# Designing an antibody Fv against a phage NUMOD-like domain protein

The target is a DNA endonuclease I-HmuI-like NUMOD-like domain-containing protein from unclassified Caudoviricetes, possibly represented here by a single domain.

Target sequence: MTLPVVGVSIATGERFTYPSIAAACREGGFQDDCVALCVKGLARHHAGFKWHEEGKEDQAPTPSPQVMAVAELRNAGHTNREIAAIMGVSYGQIRVYAARAVVAGLCKSRKKGERV

Starting antibody Fv, VH and VL: VH: EVKLHQSGAELVNPGASVKISCKAPGYTFTNYYMEWVKQRPGHGLEWIGEIDPSKGNTNYNEKFKDKATFTADTSSNTAYMQLSSLTSDDSAVYYCAKEEFDYWGQGTTVTVSS VL: DIELTQSPSSMYASLGERVTITCKASQDIEQVLNWFQQKPGKSPKTLIYHATILEDGVPSRFSGSGSGQDYSLIISSLEFEDMGIYYCLQLNEDPLTFGGGTKLELK

Computed backbone of the complex, before any changes:
């Protein structure tokens, strides 16, 4: 499934829409993995542009790399206690990252029954 | 089914100690932190701290670090809180709660006699 | 320590009324906040976690909103069974801290 993306120029505010990340790569010369990181909230910008899924370009700032890492580990089935051990980070900090990940829609809440 | 069951009410003398149990069947006990909370009559709720029941690591609210001691027994799926050097200020209802406070015990009333 | 200030401290409301209870944090807590209900003689029960996410089995008339320092619990149409004391809890920073509570009584 293709995902339309929008690049918003940091310098000028000019917007460029592509029907997919692959199209941004082919037509705009952008790096597809870097655009993907921006759309997923893992990077702030690439090649002088902020990158968004089309329709989401005016949304709140993207989550930090730590929040994204916690989200990935939760989606793999790990508990917050396990994630603290895996990442070498305090349990209290993992609790905060997990809450931010859930609020951002990056992983599901433990209470919705999608976990072990 | 997750159900946290706490030990019964305690009437104790000043200066004594009490140990409250929290039996936690219905989920993998060692996968989640256990939280402890104090509620005095007519007062709000205070967080006492938490324990990793697998490793025994504890994190205490500084206010309670010299009052409360947490332990856990993984063979019986039971968490414990010991309160020491009891005074009238320790008279309260004490709760255990599973990580993220999704399940609470029924509470244990501790009354410190005069 | 993060201070949570709930408003009002107590209130009366009629069946079917829309009820709003607020929780103001002394600093930005980034939606790392839970709401609880405690009925007389019972332990607290979680209603909302992460500021906006309804706990399974909680009636859809309950909702949560807010960000930054300002949070609200909303009951869209008050039911008889909704009487009790409501608490907010921030989990953004140790020590975890609770609001002072809001007592909700029927008029």
């Amino acid at each position: 499934m293709t995902l339309p993306v929008v690049g918003v120029s940091i310098a000028t505010g000019e917007r460029f829409t592509y029907p997919s990340i692959a199209a941004a790569c082919r037509e705009g010369g952008f790096q597809d993995d870097c655009v993907a990181l921006c759309v997923k909230g893992l990077a702030r910008h690439h090649a002088g542009f902020k990158w968004h899924e089309e329709g989401k370009e005016d949304q709140a700032p993207t989550p930090s790399p730590q929040v994204m890492a916690v989200a990935e580990l939760r989606n793999a089935g790990h508990t917050n206690r396990e994630i603290a051990a895996i990442m070498g980070v305090s349990y209290g900090q993992i609790r905060v990252y997990a809450a931010r990940a859930v609020v951002a829609g990056l992983c599901k809440s433990r209470k919705k029954g999608e976990r072990v | 089914e997750v159900k946290l069951h706490q030990s019964g009410a305690e009437l104790v003398n000043p200066g004594a100690s009490v140990k409250i149990s929290c039996k936690a069947p219905g989920y993998t006990f060692t996968n989640y932190y256990m939280e402890w909370v104090k509620q005095r009559p007519g007062h709000g709720l205070e967080w006492i701290g938490e324990i990793d029941p697998s490793k025994g690591n504890t994190n205490y609210n500084e206010k309670f670090k010299d009052k409360a001691t947490f332990t856990a027994d993984t063979s019986s799926n039971t968490a414990y809180m010991q309160l020491s050097s009891l005074t009238s200020d320790d008279s309260a209802v004490y709760y255990c709660a599973k990580e993220e406070f999704d399940y609470w015990g029924q509470g244990t009333t501790v009354t410190v006699s005069s | 320590d993060i201070e949570l200030t709930q408003s009002p401290s107590s209130m009366y409301a009629s069946l079917g009324e829309r009820v709003t209870i607020t929780c103001k944090a002394s600093q930005d807590i980034e939606q790392v906040l839970n709401w609880f209900q405690q009925k007389p003689g019972k332990s607290p029960k979680t209603l909302i976690y992460h500021a906006t996410i309804l706990e399974d089995g909680v009636p859809s008339r309950f909702s949560g909103s807010g960000s930054g320092q300002d949070y609200s619990l909303i009951i869209s149409s008050l039911e008889f069974e909704d009487m009790g004391i409501y608490y907010c809890l921030q989990l953004n920073e140790d020590p975890l801290t609770f609001g002072g509570g809001t007592k909700l009584e029927l008029k």

The site spans helical residues between N80 and V103, flanked by loop residues at G77 to T79 and between S109 and V116. Target residues have no prefix, while H: and L: mark the binder's heavy and light chains. Numbering runs sequentially along each chain and follows no antibody scheme.

Each design is built on and compared with the best so far, called the parent. All structures and binding effects are computed estimates that only experiments could confirm.

## 1. H:Y33->R

In CDR-H1, H:Y33 rests against R81 and Y91. With arginine in its place, computed binding goes down sharply. The design cannot be placed reliably on the target, probably because it loses an aromatic surface and brings a positive charge up to R81.

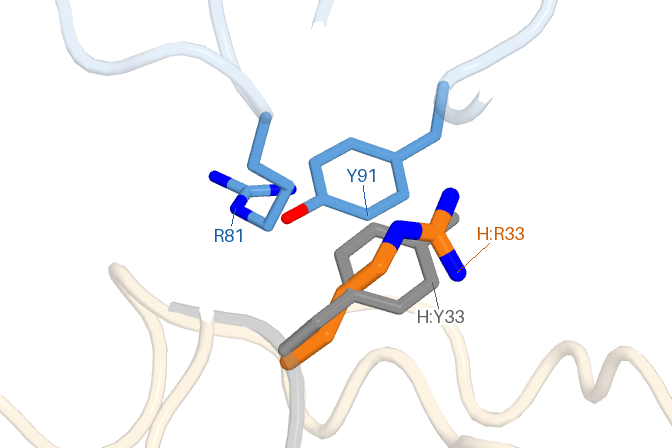
H:Y33->R near R81 and Y91, with the old side chain in gray, the new one in orange and target residues in blue. Each close-up shows one of several predicted models, with close polar atoms joined by dashes; the discussion ignores those that don't recur across predictions.

## 2. H:Y33->W and H:E100->W

Tryptophan replaces both the tyrosine touching R81 and Y91 and the CDR-H3 glutamate that hydrogen-bonds to N80. The pair is predicted to be strongly deleterious, and no dependable complex emerges. Crowding or the lost hydrogen bond could be responsible, but the two swaps cannot be judged separately.

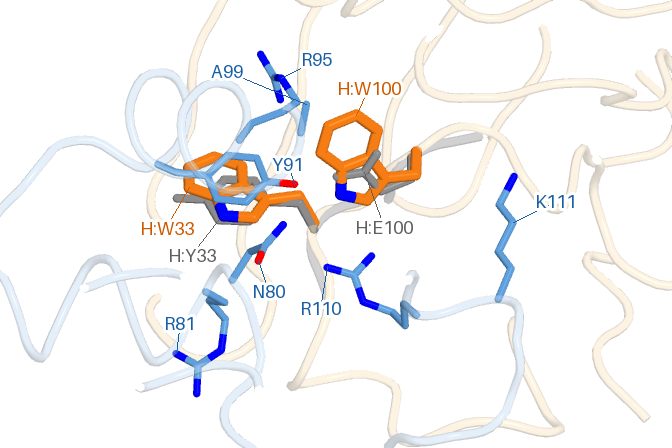
H:Y33->W and H:E100->W, with target residues including N80, R81 and Y91.

## 3. H:S54->L and H:K55->A

These CDR-H2 residues lie at the margin, where H:S54 grazes R81 and H:K55 grazes A85. Predicted binding is essentially unchanged, so the parent stays. The leucine lies against R81, the alanine makes no lasting contact, and L:E30 gains a salt bridge to R44. These contacts do not explain why nothing improves.

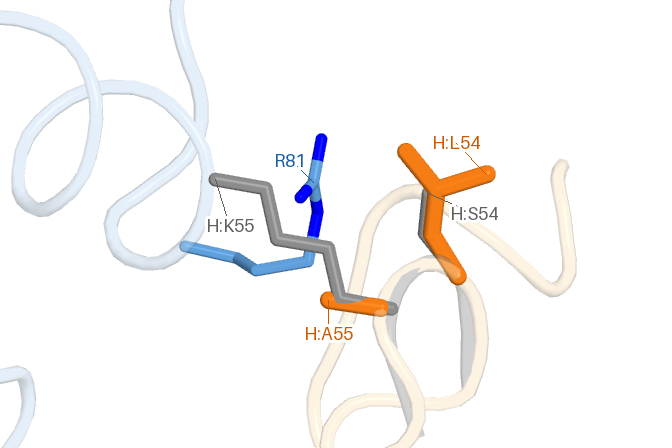
H:S54->L and H:K55->A, shown with R81.

## 4. L:L96->G

This swap removes a CDR-L3 side chain that leans on R95. It is predicted to be neutral and is not kept. Glycine loses the contact, but the binder shifts: H:D102 and L:E55 form salt bridges with R110, and L:Y49 settles against it. Those gains may offset the loss.

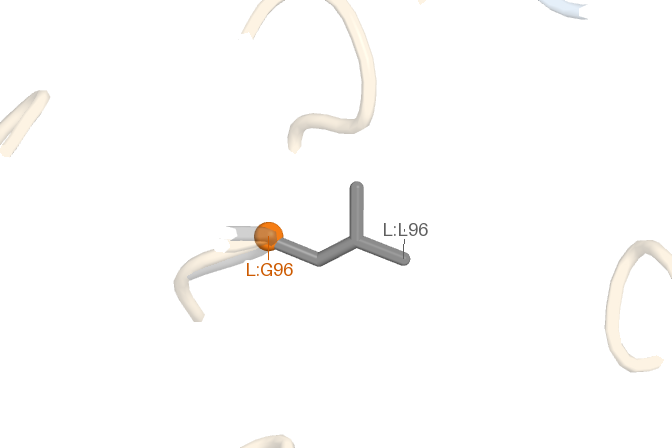
L:L96->G, with no target residue close enough to be drawn.

## 5. H:E100->P and L:I53->V

H:E100 hydrogen-bonds to N80, while L:I53 in CDR-L2 only brushes V102 and K112. This design greatly underperforms in silico, leaving its position on the target uncertain. Proline removes the carboxylate and may distort CDR-H3, although the valine could also contribute.

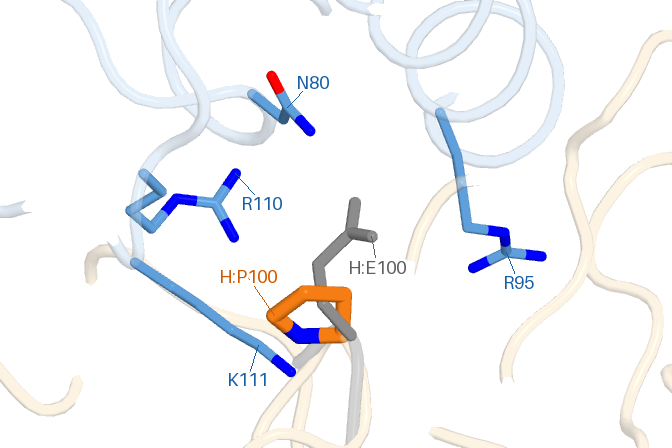
H:E100->P, shown with N80, R95, R110 and K111.

## 6. L:D94->Y

In CDR-L3, L:D94 forms a salt bridge with R95, as do H:E35 and H:E50. Tyrosine here is computed to be highly unfavorable. No reliable binding mode is found, plausibly because a bulky neutral ring disrupts the acidic cluster around R95.

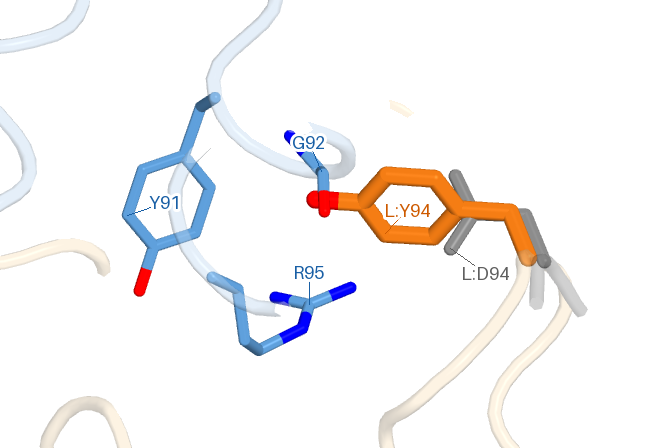
L:D94->Y beside Y91, G92 and R95.

## 7. H:D102->E

This swap lengthens a CDR-H3 acid that only skims K111. Computed binding goes up, and the design becomes the parent. H:E102 lies against R110 and forms a salt bridge with it. R110 also gains a salt bridge to L:E55 and contact with L:Y49, while L:N92 loses its hydrogen bond to R100. The extra methylene probably helps the negative charge reach this basic loop.

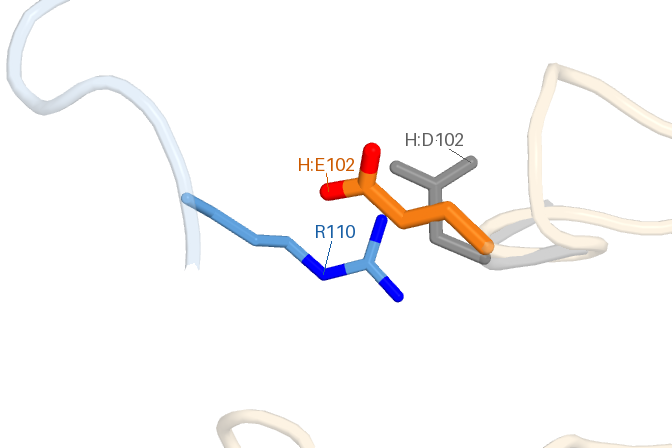
H:D102->E next to R110.

## 8. H:Y32->D

In the new parent, H:Y32 of CDR-H1 contacts T79 and E114 and hydrogen-bonds to the latter. With aspartate, predicted binding is greatly reduced. H:D32 now touches and hydrogen-bonds to Y91, while H:E99 loses those same interactions, and L:E30 pairs with R44. The short acid seems to displace a useful partner of Y91 while abandoning the ring's own contacts.

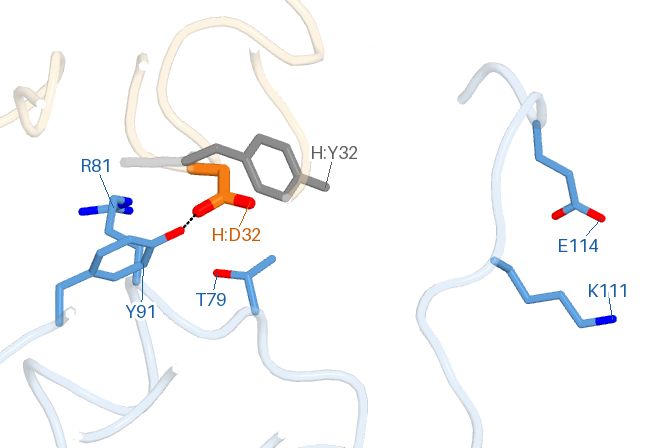
H:Y32->D among T79, R81, Y91, K111 and E114.

## 9. L:N92->K

L:N92 in CDR-L3 now makes only glancing contact with V96 and R100. Lysine is predicted to be severely deleterious, and the complex cannot be modelled with confidence. A long, positive side chain may be repelled by R100.

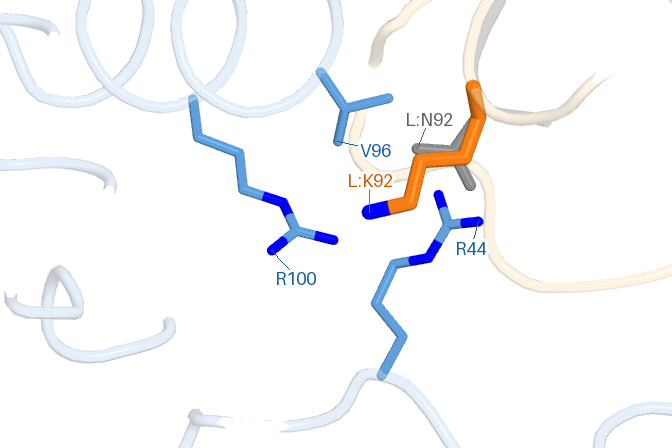
L:N92->K, shown with R44, V96 and R100.

## 10. L:N92->G

The same asparagine, lightly touching V96 and R100, becomes glycine. Computed binding holds about level, and the parent is retained. Glycine still grazes V96, and L:E30 gains a salt bridge to R44. The asparagine thus appears dispensable, which suggests that the lysine result reflects added charge or bulk.

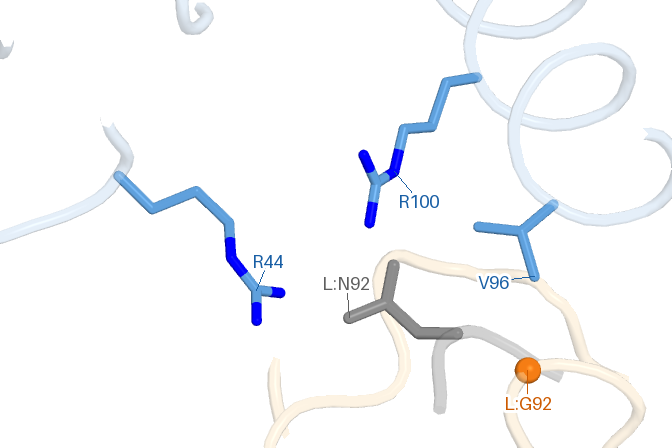
L:N92->G, shown with R44, V96 and R100.

## 11. H:Y32->Q

Glutamine replaces the tyrosine that contacts T79 and hydrogen-bonds to E114. The design underperforms in silico by a wide margin and has no trustworthy placement. Since a neutral amide fares poorly just as aspartate does, the missing ring is a likelier common cause than charge.

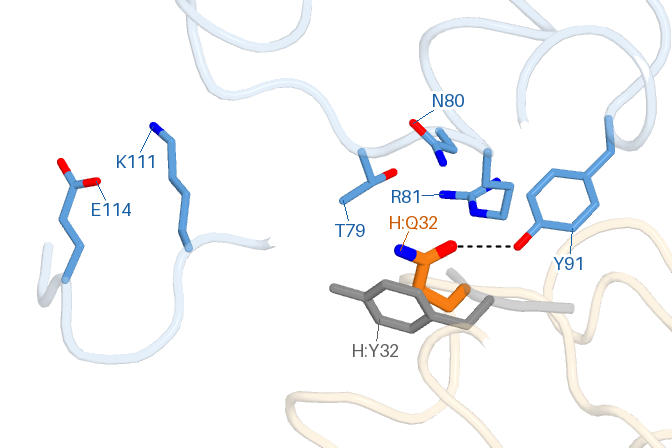
H:Y32->Q, with target residues including T79, R81 and E114.

## 12. H:E99->Q

H:E99 in CDR-H3 sits against Y91 and hydrogen-bonds to it. When the acid becomes an amide, computed binding goes down steeply, and the new contacts cannot be assigned. The two side chains are similar in size, so this position probably needs the carboxylate's charge or its strength as a hydrogen-bond acceptor.

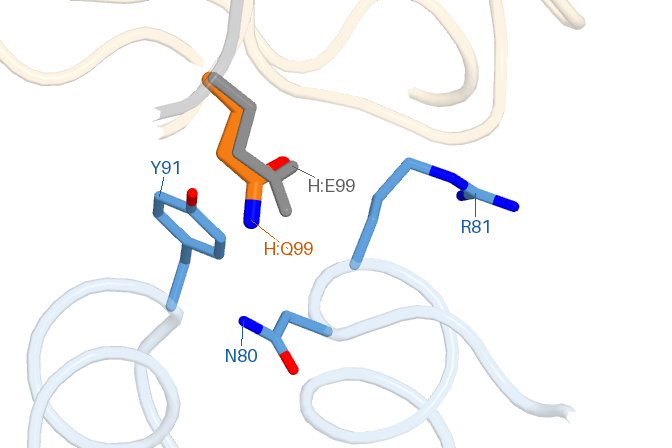
H:E99->Q near N80, R81 and Y91.

## 13. H:N31->R and H:S54->Y

H:N31 in CDR-H1 touches T79, makes a backbone hydrogen bond to it, and also hydrogen-bonds to E114. H:S54 lies against R81 in this parent. Predicted binding is improved, and both swaps are carried forward.

H:R31 keeps the T79 contacts and, in place of the E114 bond, makes a hydrogen bond to the G77 backbone and a salt bridge with E82. H:Y54 rests on R81. Arginine's reach toward an acidic spot and tyrosine's broad face against a cation are both plausible gains, but neither is tested alone.

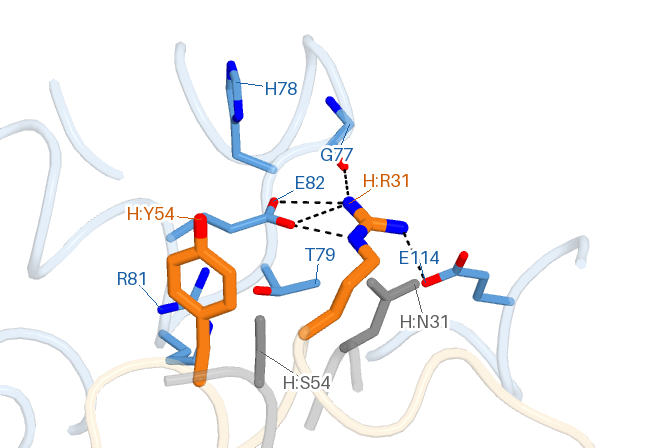
H:N31->R and H:S54->Y, with target residues including G77, T79, R81 and E82.

## 14. H:Y103->D

H:Y103, at the end of CDR-H3, has no persistent target contact. Aspartate is predicted to be neutral and is not adopted. It brushes R115, while H:E99 gains contact with N80 and hydrogen bonds to the backbones of N80 and R81. The new acid may be too peripheral to matter, and it is unclear why the added bonds bring no benefit.

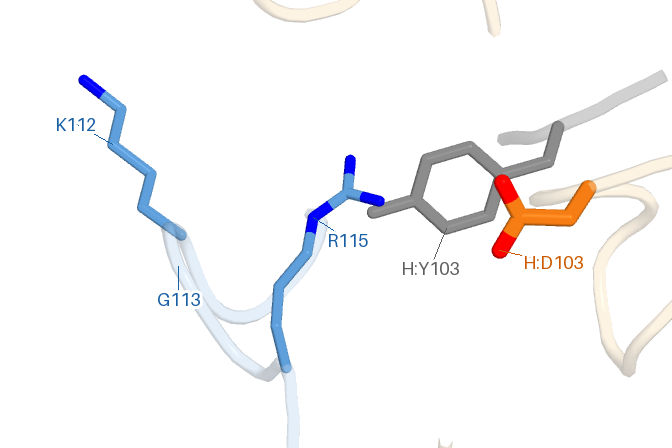
H:Y103->D near K112, G113 and R115.

## 15. L:Y49->T

The framework residue L:Y49 hydrogen-bonds to S109 and lies against both S109 and R110. The threonine design outperforms the parent in silico and replaces it. L:T49 scarcely reaches either residue, but L:E30 gains close contact with R100, as do L:Q31 and L:H50 with V103. The smaller side chain may let the light chain sit more snugly on the helix.

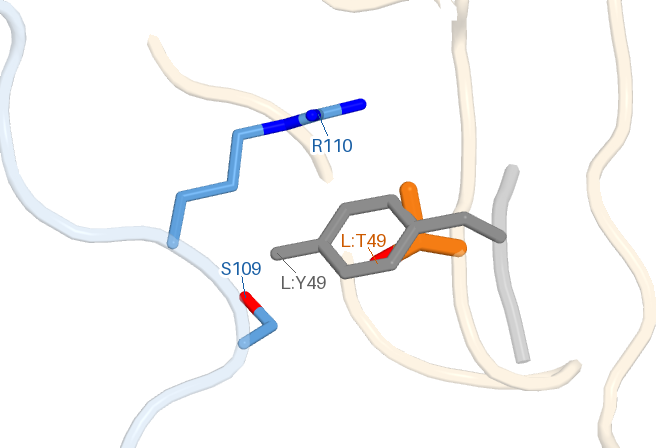
L:Y49->T beside S109 and R110.

## 16. H:Y32->Q

This swap returns in a parent where H:Y32 rests on T79. It is computed to be unfavorable, though less severely than before. Glutamine only grazes T79 and R81. E114 loses its hydrogen bond with H:T28 and its salt bridge with H:R31, both present in this parent, and the backbone hydrogen bond from H:E100 to R110 also disappears. The ring may therefore help position its neighbors.

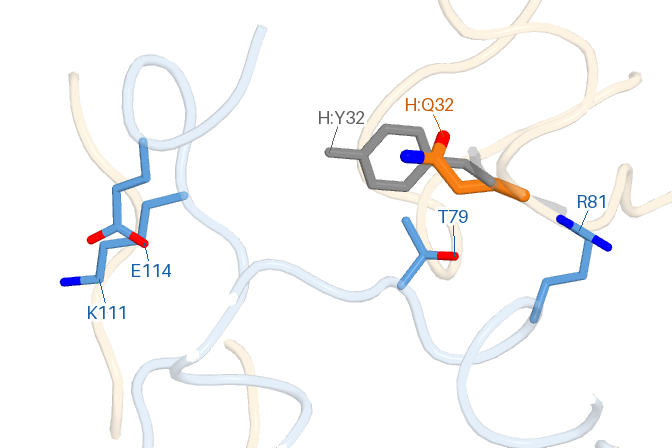
H:Y32->Q among T79, R81, K111 and E114.

## 17. H:D52->Q

H:D52 in CDR-H2 lies against R81 and forms a salt bridge with it. Glutamine leaves predicted binding drastically reduced, with no well-defined complex. A longer, uncharged side chain presumably cannot replace that ion pair.

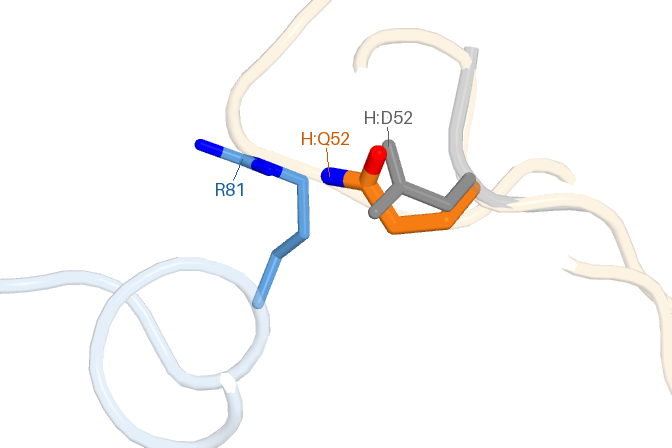
H:D52->Q next to R81.

## The best design and what this target wants

Design 15 is the best overall, with predicted binding greatly improved over the start. It carries H:N31->R, H:S54->Y, H:D102->E and L:Y49->T.

Final sequences: VH: EVKLHQSGAELVNPGASVKISCKAPGYTFTRYYMEWVKQRPGHGLEWIGEIDPYKGNTNYNEKFKDKATFTADTSSNTAYMQLSSLTSDDSAVYYCAKEEFEYWGQGTTVTVSS VL: DIELTQSPSSMYASLGERVTITCKASQDIEQVLNWFQQKPGKSPKTLITHATILEDGVPSRFSGSGSGQDYSLIISSLEFEDMGIYYCLQLNEDPLTFGGGTKLELK

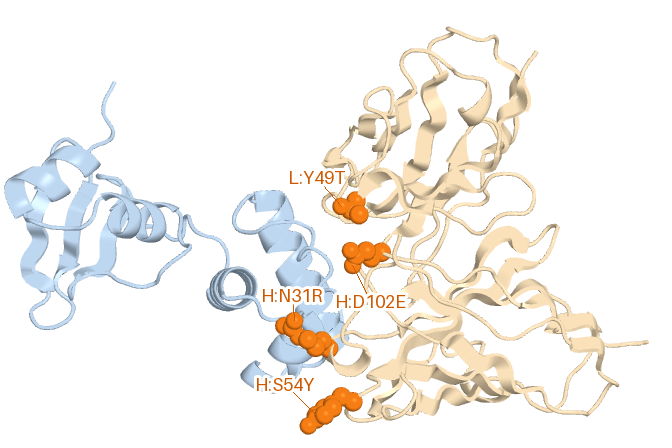
The final complex, with the target in pale blue, the binder in pale orange and side chains that differ from the start as orange spheres.

The predictions favor acids placed within reach of the target's arginines: H:D52 at R81, the cluster of H:E35, H:E50 and L:D94 at R95, and L:E30 at R100. Of these, only H:D52 and L:D94 are tested by swaps. Near R110, glutamate is preferred to aspartate at H:102, although in the final model it simply rests on the arginine while L:E55 supplies the salt bridge. H:E99 appears to need its carboxylate at Y91. H:E100 may matter at N80, but it changes only alongside other swaps.

The predictions also favor tyrosine at H:32 against T79 and at H:33 against R81 and Y91. Arginine at H:31, where it reaches E82 and E114, is favored as a pair with tyrosine at H:54. At L:49, the smaller threonine is preferred to tyrosine despite making less direct contact.

For predicted binding, the changes to avoid are neutralizing the acids that meet R81, Y91 and R95, removing the CDR-H1 tyrosine rings, and placing positive side chains at H:33 or L:92, where they face the target's own arginines.